# Fitting a nanobody to a PIN domain protein

The target, a PIN domain-containing protein from Bacteroidota: MNHYFLDTNILVDFLANREPFGKFAMQILNKSLQKEWILWTSDNSILTSYYILSKEIGGSESRSKISRIIKFLEIQPTIKDHIQQALASDFKDLEDGVQHFCAASIEGIQGIITRNKKEFGLSQIPVFEPWELI

The starting nanobody: QVQLVETGGGLVQPGGSLRLSCTASGFTFSKHVMNWVRQAPGKGLEWLSSITAKSRLTLYADSVKGRFTISRDNAKNTLYLQMNSLQPDDTAVYFCAKFADGGSDEIFDYWGQGTQVTVSS

Modelled complex:
């Protein structure tokens, strides 16, 4: 069973139907639906996705879409240690650092899926663009 | 040097069909996702379709799904787009394109000169 962590941008690509990336994100999520992969994200990543999406389509529709997508996801809680590690690291975007250390804490995690590999250049675990896996 | 060359455009009547080709050189075509995009007069780029390196997955924009078919021949470094049931709204310059390598702000890093498709009575 393959375990991958979804970066915020993958969630937003799907939720906002940002083509072509929304179609690629849908194929990634289908792997969870088909029980081939276990897909993870963080509580922080979900809330950031809500914030971004609500500016585009409003709060009510954003809640509806997020309620549906979380059925395909496992959520790893962000804890103090993840934040401390990110603050002590050289990640330039603190949020990306927190996502990284949250992802790295997941037992059996095989990598992070993102469109922005350079943002995760300091990653201690493999980083993939969506089309590298499907 | 990377080159992508689109051919097969032309003038067709509504309801007609065309097949576009894109020949690639200067990179390992068989290892890359390939895309078709178009640009109508005065409009931005519109993504139409993608095909994965080994053709295991094809993806389509809703506007063309069921009418257009993407395919590739890796032995010939050639990408294809079969376009059926063409309508005036399909009039555009059509490009094949390669996704930019990771970390770029650009979606695509290479595309061809394009081929004109005009759908008119």
């Amino acid at each position: 069973m393959n375990h991958y962590f979804l970066d915020t941008n993958i969630l937003v690509d799907f939720l906002a139907n940002r083509e072509p990336f929304g179609k690629f994100a849908m194929q990634i999520l289908n792997k969870s639906l088909q029980k081939e992969w276990i897909l993870w994200t963080s509580d922080n990543s979900i809330l950031t996705s809500y914030y971004i999406l609500s500016k585009e389509i409003g709060g009510s529709e954003s809640r509806s879409k997020i309620s549906r997508i979380i059925k395909f996801l496992e959520i790893q809680p962000t804890i103090k240690d993840h934040i401390q590690q990110a603050l002590a690291s050289d990640f330039k975007d603190l949020e990306d650092g927190v996502q990284h250390f949250c992802a790295a804490s997941i037992e059996g995690i095989q990598g992070i899926i993102t469109r922005n590999k350079k943002e995760f250049g300091l990653s201690q675990i493999p980083v993939f663009e969506p089309w590298e896996l499907i | 040097q990377v080159q992508l060359v689109e051919t097969g455009g032309g003038l067709v009547q509504p309801g007609g069909s065309l097949r576009l080709s894109c020949t690639a050189s200067g990179f390992t075509f068989s290892k890359h996702v390939m895309n078709w995009v178009r640009q109508a007069p005065g409009k931005g780029l519109e993504w139409l379709s993608s095909i994965t390196a080994k053709s295991r997955l094809t993806l389509y924009a809703d506007s063309v799904k069921g009418r257009f078919t993407i395919s590739r021949d890796n032995a010939k470094n050639t990408l294809y787009l079969q376009m059926n049931s063409l309508q005036p709204d399909d009039t555009a310059v059509y490009f094949c394109a390669k996704f930019a390598d990771g970390g770029s702000d650009e979606i695509f890093d290479y595309w061809g000169q394009g081929t004109q498709v005009t759908v008119s009575s």

The target's site combines helical residues (Pro20, Phe21, Lys23, Phe24, Gln27, Trp131) with loop residues (Glu19, Arg115, Asn116, Glu129, Ile134). Numbering is sequential along each chain, without an antibody scheme. Every structure and binding effect here is computed rather than measured.

Each variant changes the template, meaning the best nanobody so far.

## CDR3 and the target's loops

Problem: What does Gly102Lys do in CDR3?

Solution: Predicted affinity decreases. Glycine only grazes target Glu129, and although lysine offers a complementary charge, the variant has no reliable binding pose.

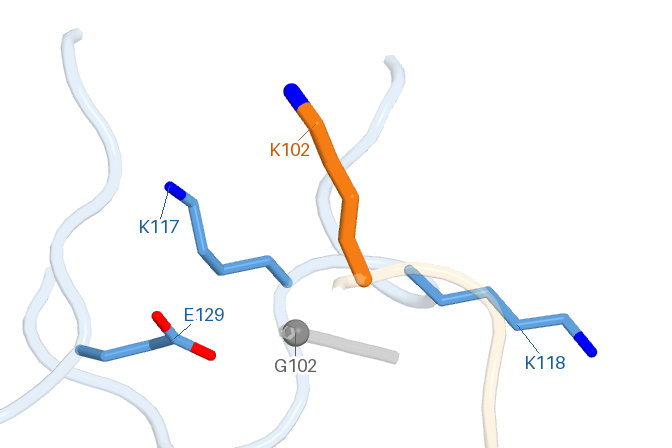
Gly102Lys, with the old residue gray, the new one orange, and target Lys117, Lys118 and Glu129 blue. The close-ups each come from a single predicted structure, whose polar contacts are dashed; a bond that most other predictions lack is treated as absent in the text.

Problem: What about the opposite charge, Gly102Glu?

Solution: This is computed to be unfavorable, again without a dependable pose. Since both charges lose, glycine's small size or backbone freedom may matter here.

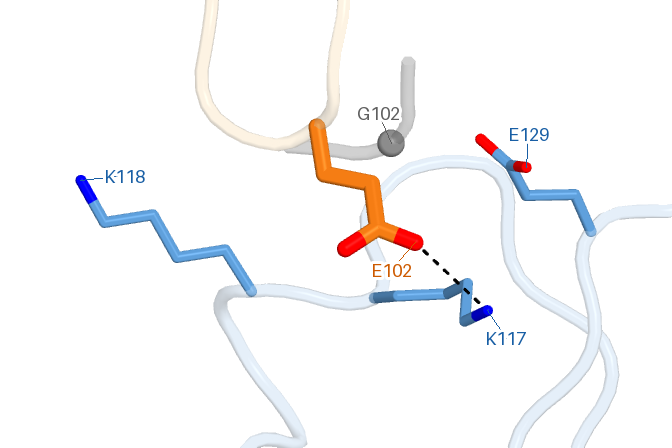
Gly102Glu with target Lys117, Lys118 and Glu129.

## Around the aromatic patch

Problem: How does Ile107Phe fare in CDR3?

Solution: It is predicted to be damaging. Isoleucine rests against target Phe21, whereas the variant cannot be placed reliably. The ring may be too bulky.

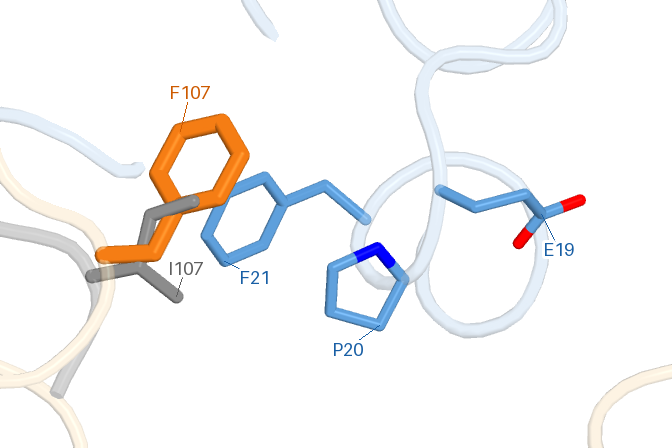
Ile107Phe with target Glu19, Pro20 and Phe21.

Problem: What follows from Ser50Val in CDR2?

Solution: The change is predicted to be tolerated, with no gain, so serine stays. Serine contacts target Phe24, which might also accept a small hydrophobic neighbor, but the variant's pose is uncertain.

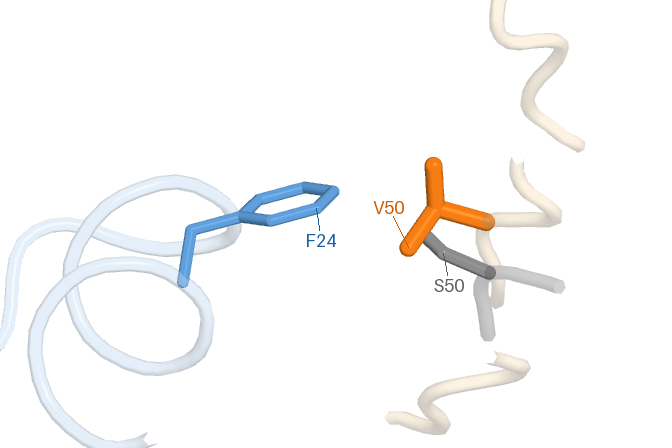
Ser50Val with target Phe24.

Problem: What does Phe99Thr do in CDR3?

Solution: Predicted affinity decreases. Phenylalanine meets target Pro20, Phe21, Phe24 and Trp131. Threonine yields no trustworthy pose and is probably too small or polar for this patch.

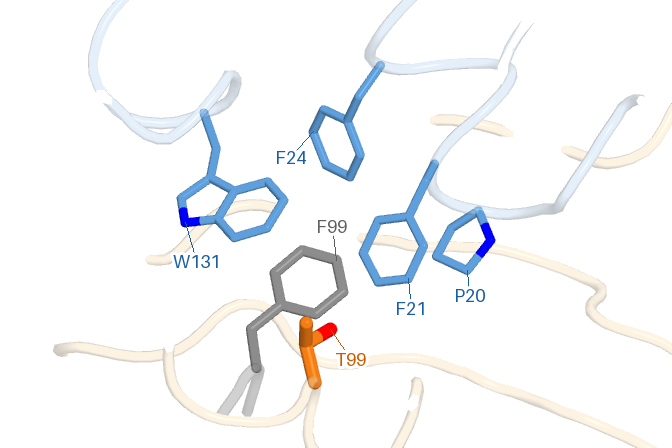
Phe99Thr with target Pro20, Phe21, Phe24 and Trp131.

Problem: How does CDR2 respond to Leu59Gly?

Solution: The change is computed to be unfavorable. Leucine lies across target Lys23, Phe24 and Gln27. Removing its side chain presumably sacrifices that packing, and no clear pose emerges.

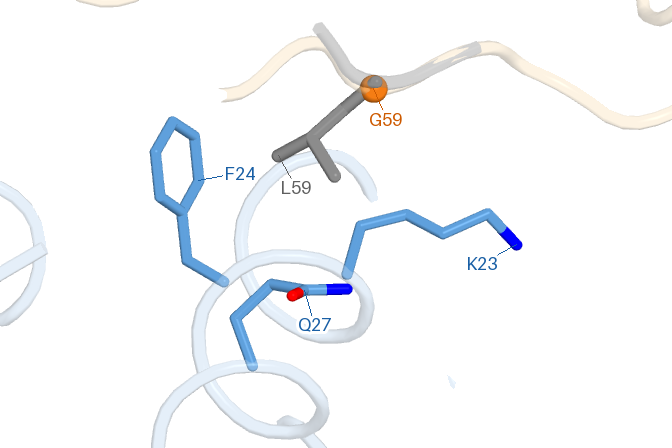
Leu59Gly, overlaid on the template's pose, with target Lys23, Phe24 and Gln27.

Problem: What happens with Val33Leu/Thr52Ile, spanning CDR1 and CDR2?

Solution: The pair is predicted to be damaging. In the template, Val33 contacts target Trp131 and Thr52 brushes target Ile134. Larger side chains may crowd the interface, but the pose is unresolved and neither change can be blamed alone.

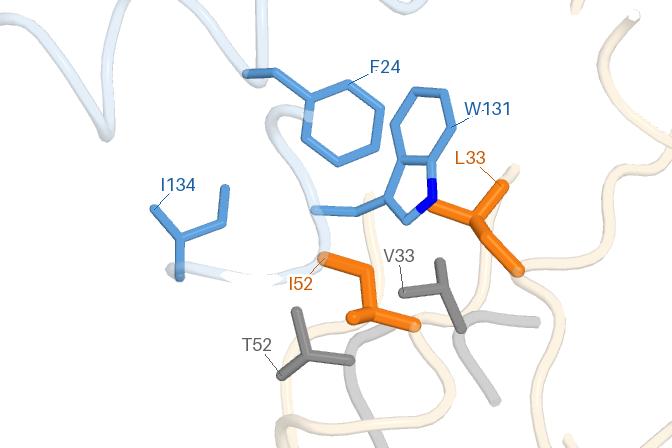
Val33Leu/Thr52Ile with target Phe24, Trp131 and Ile134.

Problem: How does Phe99Ile fare?

Solution: Predicted affinity increases, and this becomes the template. Isoleucine keeps target Phe21 and Trp131 but releases Pro20 and Phe24, while nanobody Val33, Thr52 and Leu57 now reach that same Phe24. A side chain smaller than phenylalanine, yet more hydrophobic than threonine, apparently lets its neighbors settle closer.

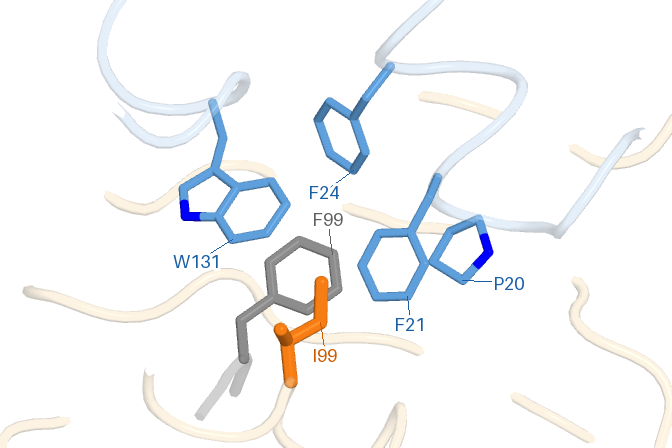
Phe99Ile with target Pro20, Phe21, Phe24 and Trp131.

## Where CDR2 and CDR3 meet the target

Problem: What comes of Leu57Val/Gly103Ser, in CDR2 and CDR3?

Solution: The pair is predicted to be advantageous, and both changes enter the template. Valine retains leucine's contact with target Ile134 but gives up Phe24 and Gln27. Serine skims target Lys118, where glycine has no steady partner. These contacts neither explain the gain nor assign the credit.

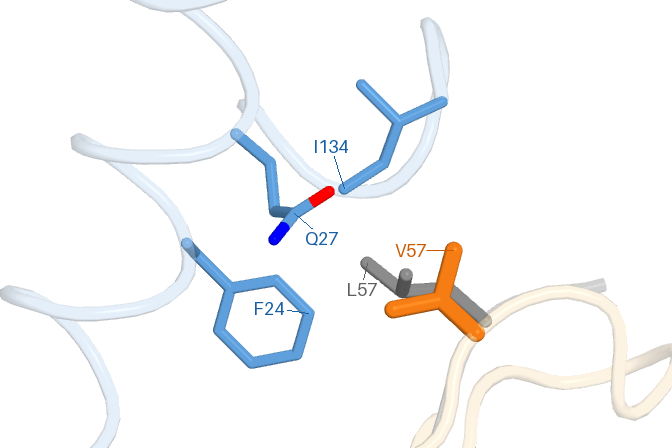
Leu57Val with target Phe24, Gln27 and Ile134.

Problem: What does the reversal Ile99Phe do on this template?

Solution: Predicted affinity decreases sharply. Phenylalanine regains target Pro20 and Phe24, and nanobody Asp62 forms a salt bridge with target Lys23, but nanobody Val33 loses target Phe24. The ring touches more of the target, seemingly at the expense of the surrounding fit.

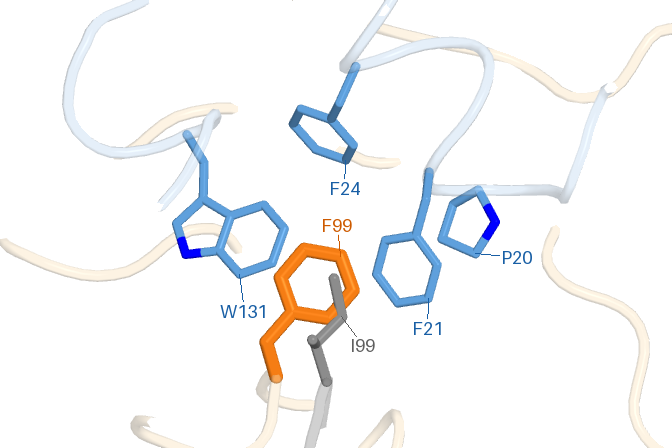
Ile99Phe with target Pro20, Phe21, Phe24 and Trp131.

Problem: How does CDR3 respond to Ser104Tyr?

Solution: The change is computed to be strongly unfavorable. Serine has no lasting target contact, and tyrosine only brushes target Arg115, so the contacts leave this large loss unexplained.

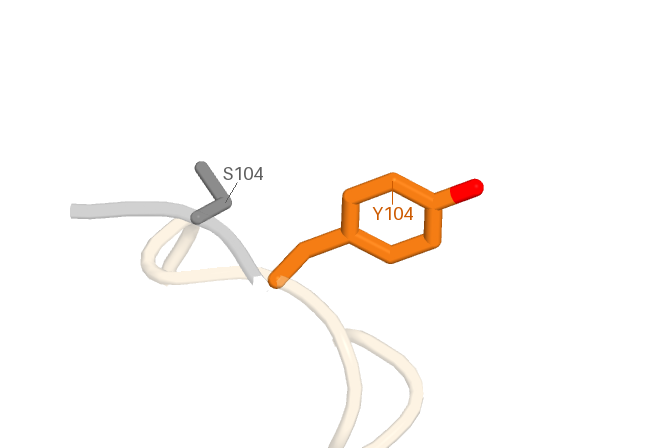
Ser104Tyr, with no target residue close enough to draw.

Problem: What happens with Ile99Leu/Ser103Gly in CDR3?

Solution: The pair is predicted to be tolerated, about level with the template, which stays. Like isoleucine, leucine meets target Phe21 and Trp131. Glycine trades serine's faint touch on target Lys118 for a backbone hydrogen bond to target Asn116. Either aliphatic residue may suit position 99, though the changes could offset each other.

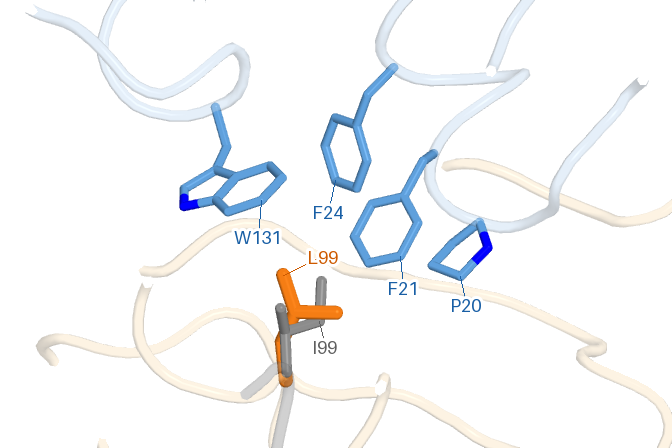
Ile99Leu with target Pro20, Phe21, Phe24 and Trp131.

## Along the target's helical face

Problem: What does Ile107Leu do in CDR3?

Solution: It is predicted to be severely damaging. Both isomers lean on target Phe21, so the contacts offer no explanation. The position may be sensitive to where the side chain branches.

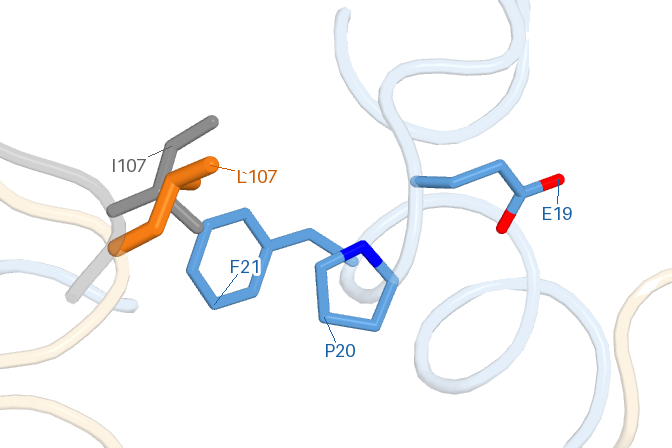
Ile107Leu with target Glu19, Pro20 and Phe21.

Problem: How does Leu59Phe fare in CDR2?

Solution: Predicted affinity decreases. The ring keeps target Lys23, Phe24 and Gln27 and adds Ile134, while nanobody Gly102 gains a backbone hydrogen bond to target Glu129. However, nanobody Val33 and Val57 lose target Phe24 and Ile134, respectively, suggesting that the extra bulk displaces useful packing.

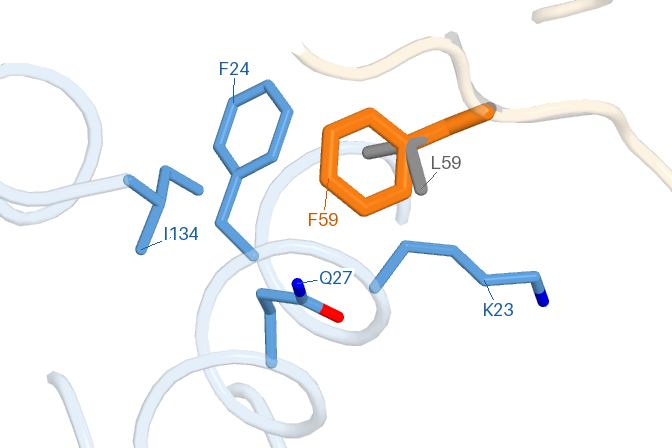
Leu59Phe with target Lys23, Phe24, Gln27 and Ile134.

Problem: What comes of Ser50Asp/Ile107Leu?

Solution: The pair is computed to be highly unfavorable. The original residues contact target Phe24 and Phe21, respectively, while the variant has no reliable pose. Ile107Leu is already costly alone, so aspartate's share is unclear from this pair.

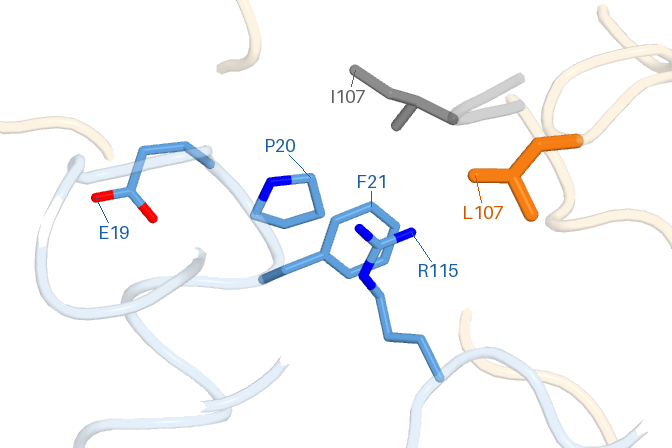
Ile107Leu in the double variant, overlaid on the template's pose, with target Glu19, Pro20, Phe21 and Arg115.

Problem: What does Ser50Asp do alone?

Solution: Predicted affinity decreases steeply, and the pose is again uncertain. With serine and valine both acceptable here, the likely cost is burying a negative charge against target Phe24.

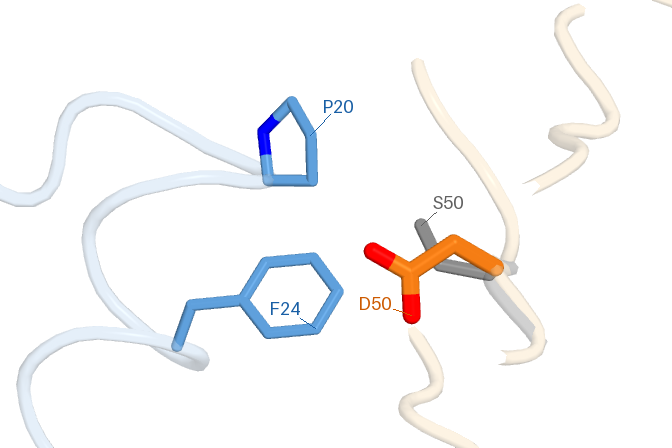
Ser50Asp, overlaid on the template's pose, with target Pro20 and Phe24.

Problem: How does CDR3 respond to Ile107Pro?

Solution: The change is predicted to be advantageous and joins the template. Proline preserves the contact with target Phe21, and nanobody Phe108 now rests on target Pro20. Proline's compact ring restricts the backbone and may shape the loop in a way that isoleucine, leucine and phenylalanine do not.

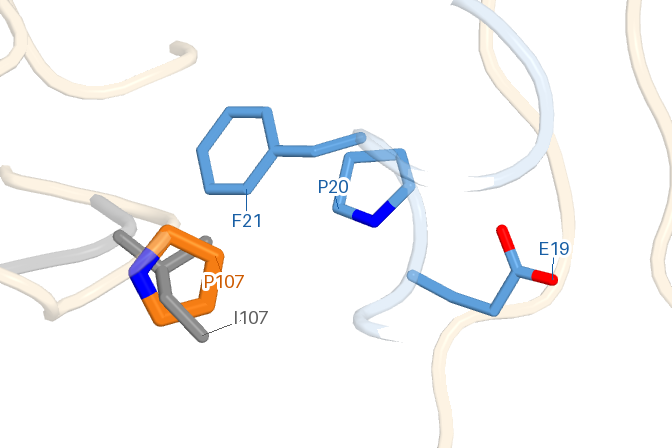
Ile107Pro with target Glu19, Pro20 and Phe21.

## The whole interface

The best design carries Leu57Val/Phe99Ile/Gly103Ser/Ile107Pro: QVQLVETGGGLVQPGGSLRLSCTASGFTFSKHVMNWVRQAPGKGLEWLSSITAKSRVTLYADSVKGRFTISRDNAKNTLYLQMNSLQPDDTAVYFCAKIADGSSDEPFDYWGQGTQVTVSS

Its predicted binding is far better than the starting nanobody's, with moderate confidence in the modelled interface.

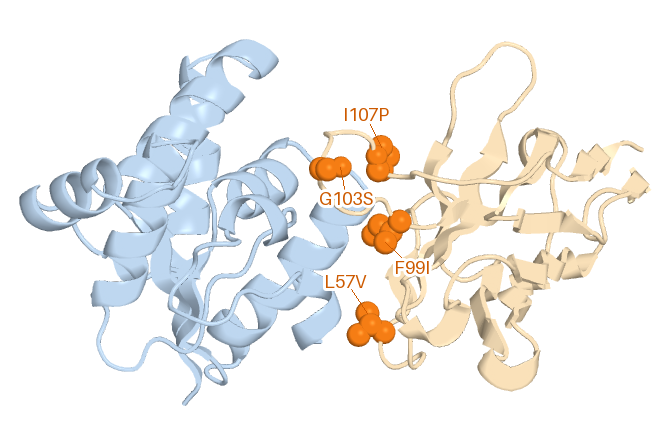
The final complex, with the target pale blue, the nanobody pale orange and the changed side chains as orange spheres.

The predictions favor compact hydrophobic side chains against the target's Phe21, Phe24 and Trp131. In CDR3, that means isoleucine at 99, or possibly leucine, and proline at 107, with neighboring Phe108 on target Pro20. Nanobody position 102 does best as glycine among the residues tried, and its backbone hydrogen-bonds to target Asn116 in the final model.

Target Phe24 is surrounded by the nanobody's small, uncharged Val33, Ser50 and Thr52, along with Leu59, where a medium size is preferred. Nanobody Val57 covers target Ile134, though its predicted benefit is seen only together with Gly103Ser. Framework Trp47, never varied, lies against target Glu19, Pro20 and Lys23.

On the nanobody, the predictions disfavor aromatic rings at 59, 99, 104 and 107, aspartate at 50 and either charge at 102. They also argue against glycine at 59, threonine at 99, leucine at 107 and enlarging 33 and 52 together. Overall, they favor side chains that cover the aromatic patch while leaving their neighbors room to reach it.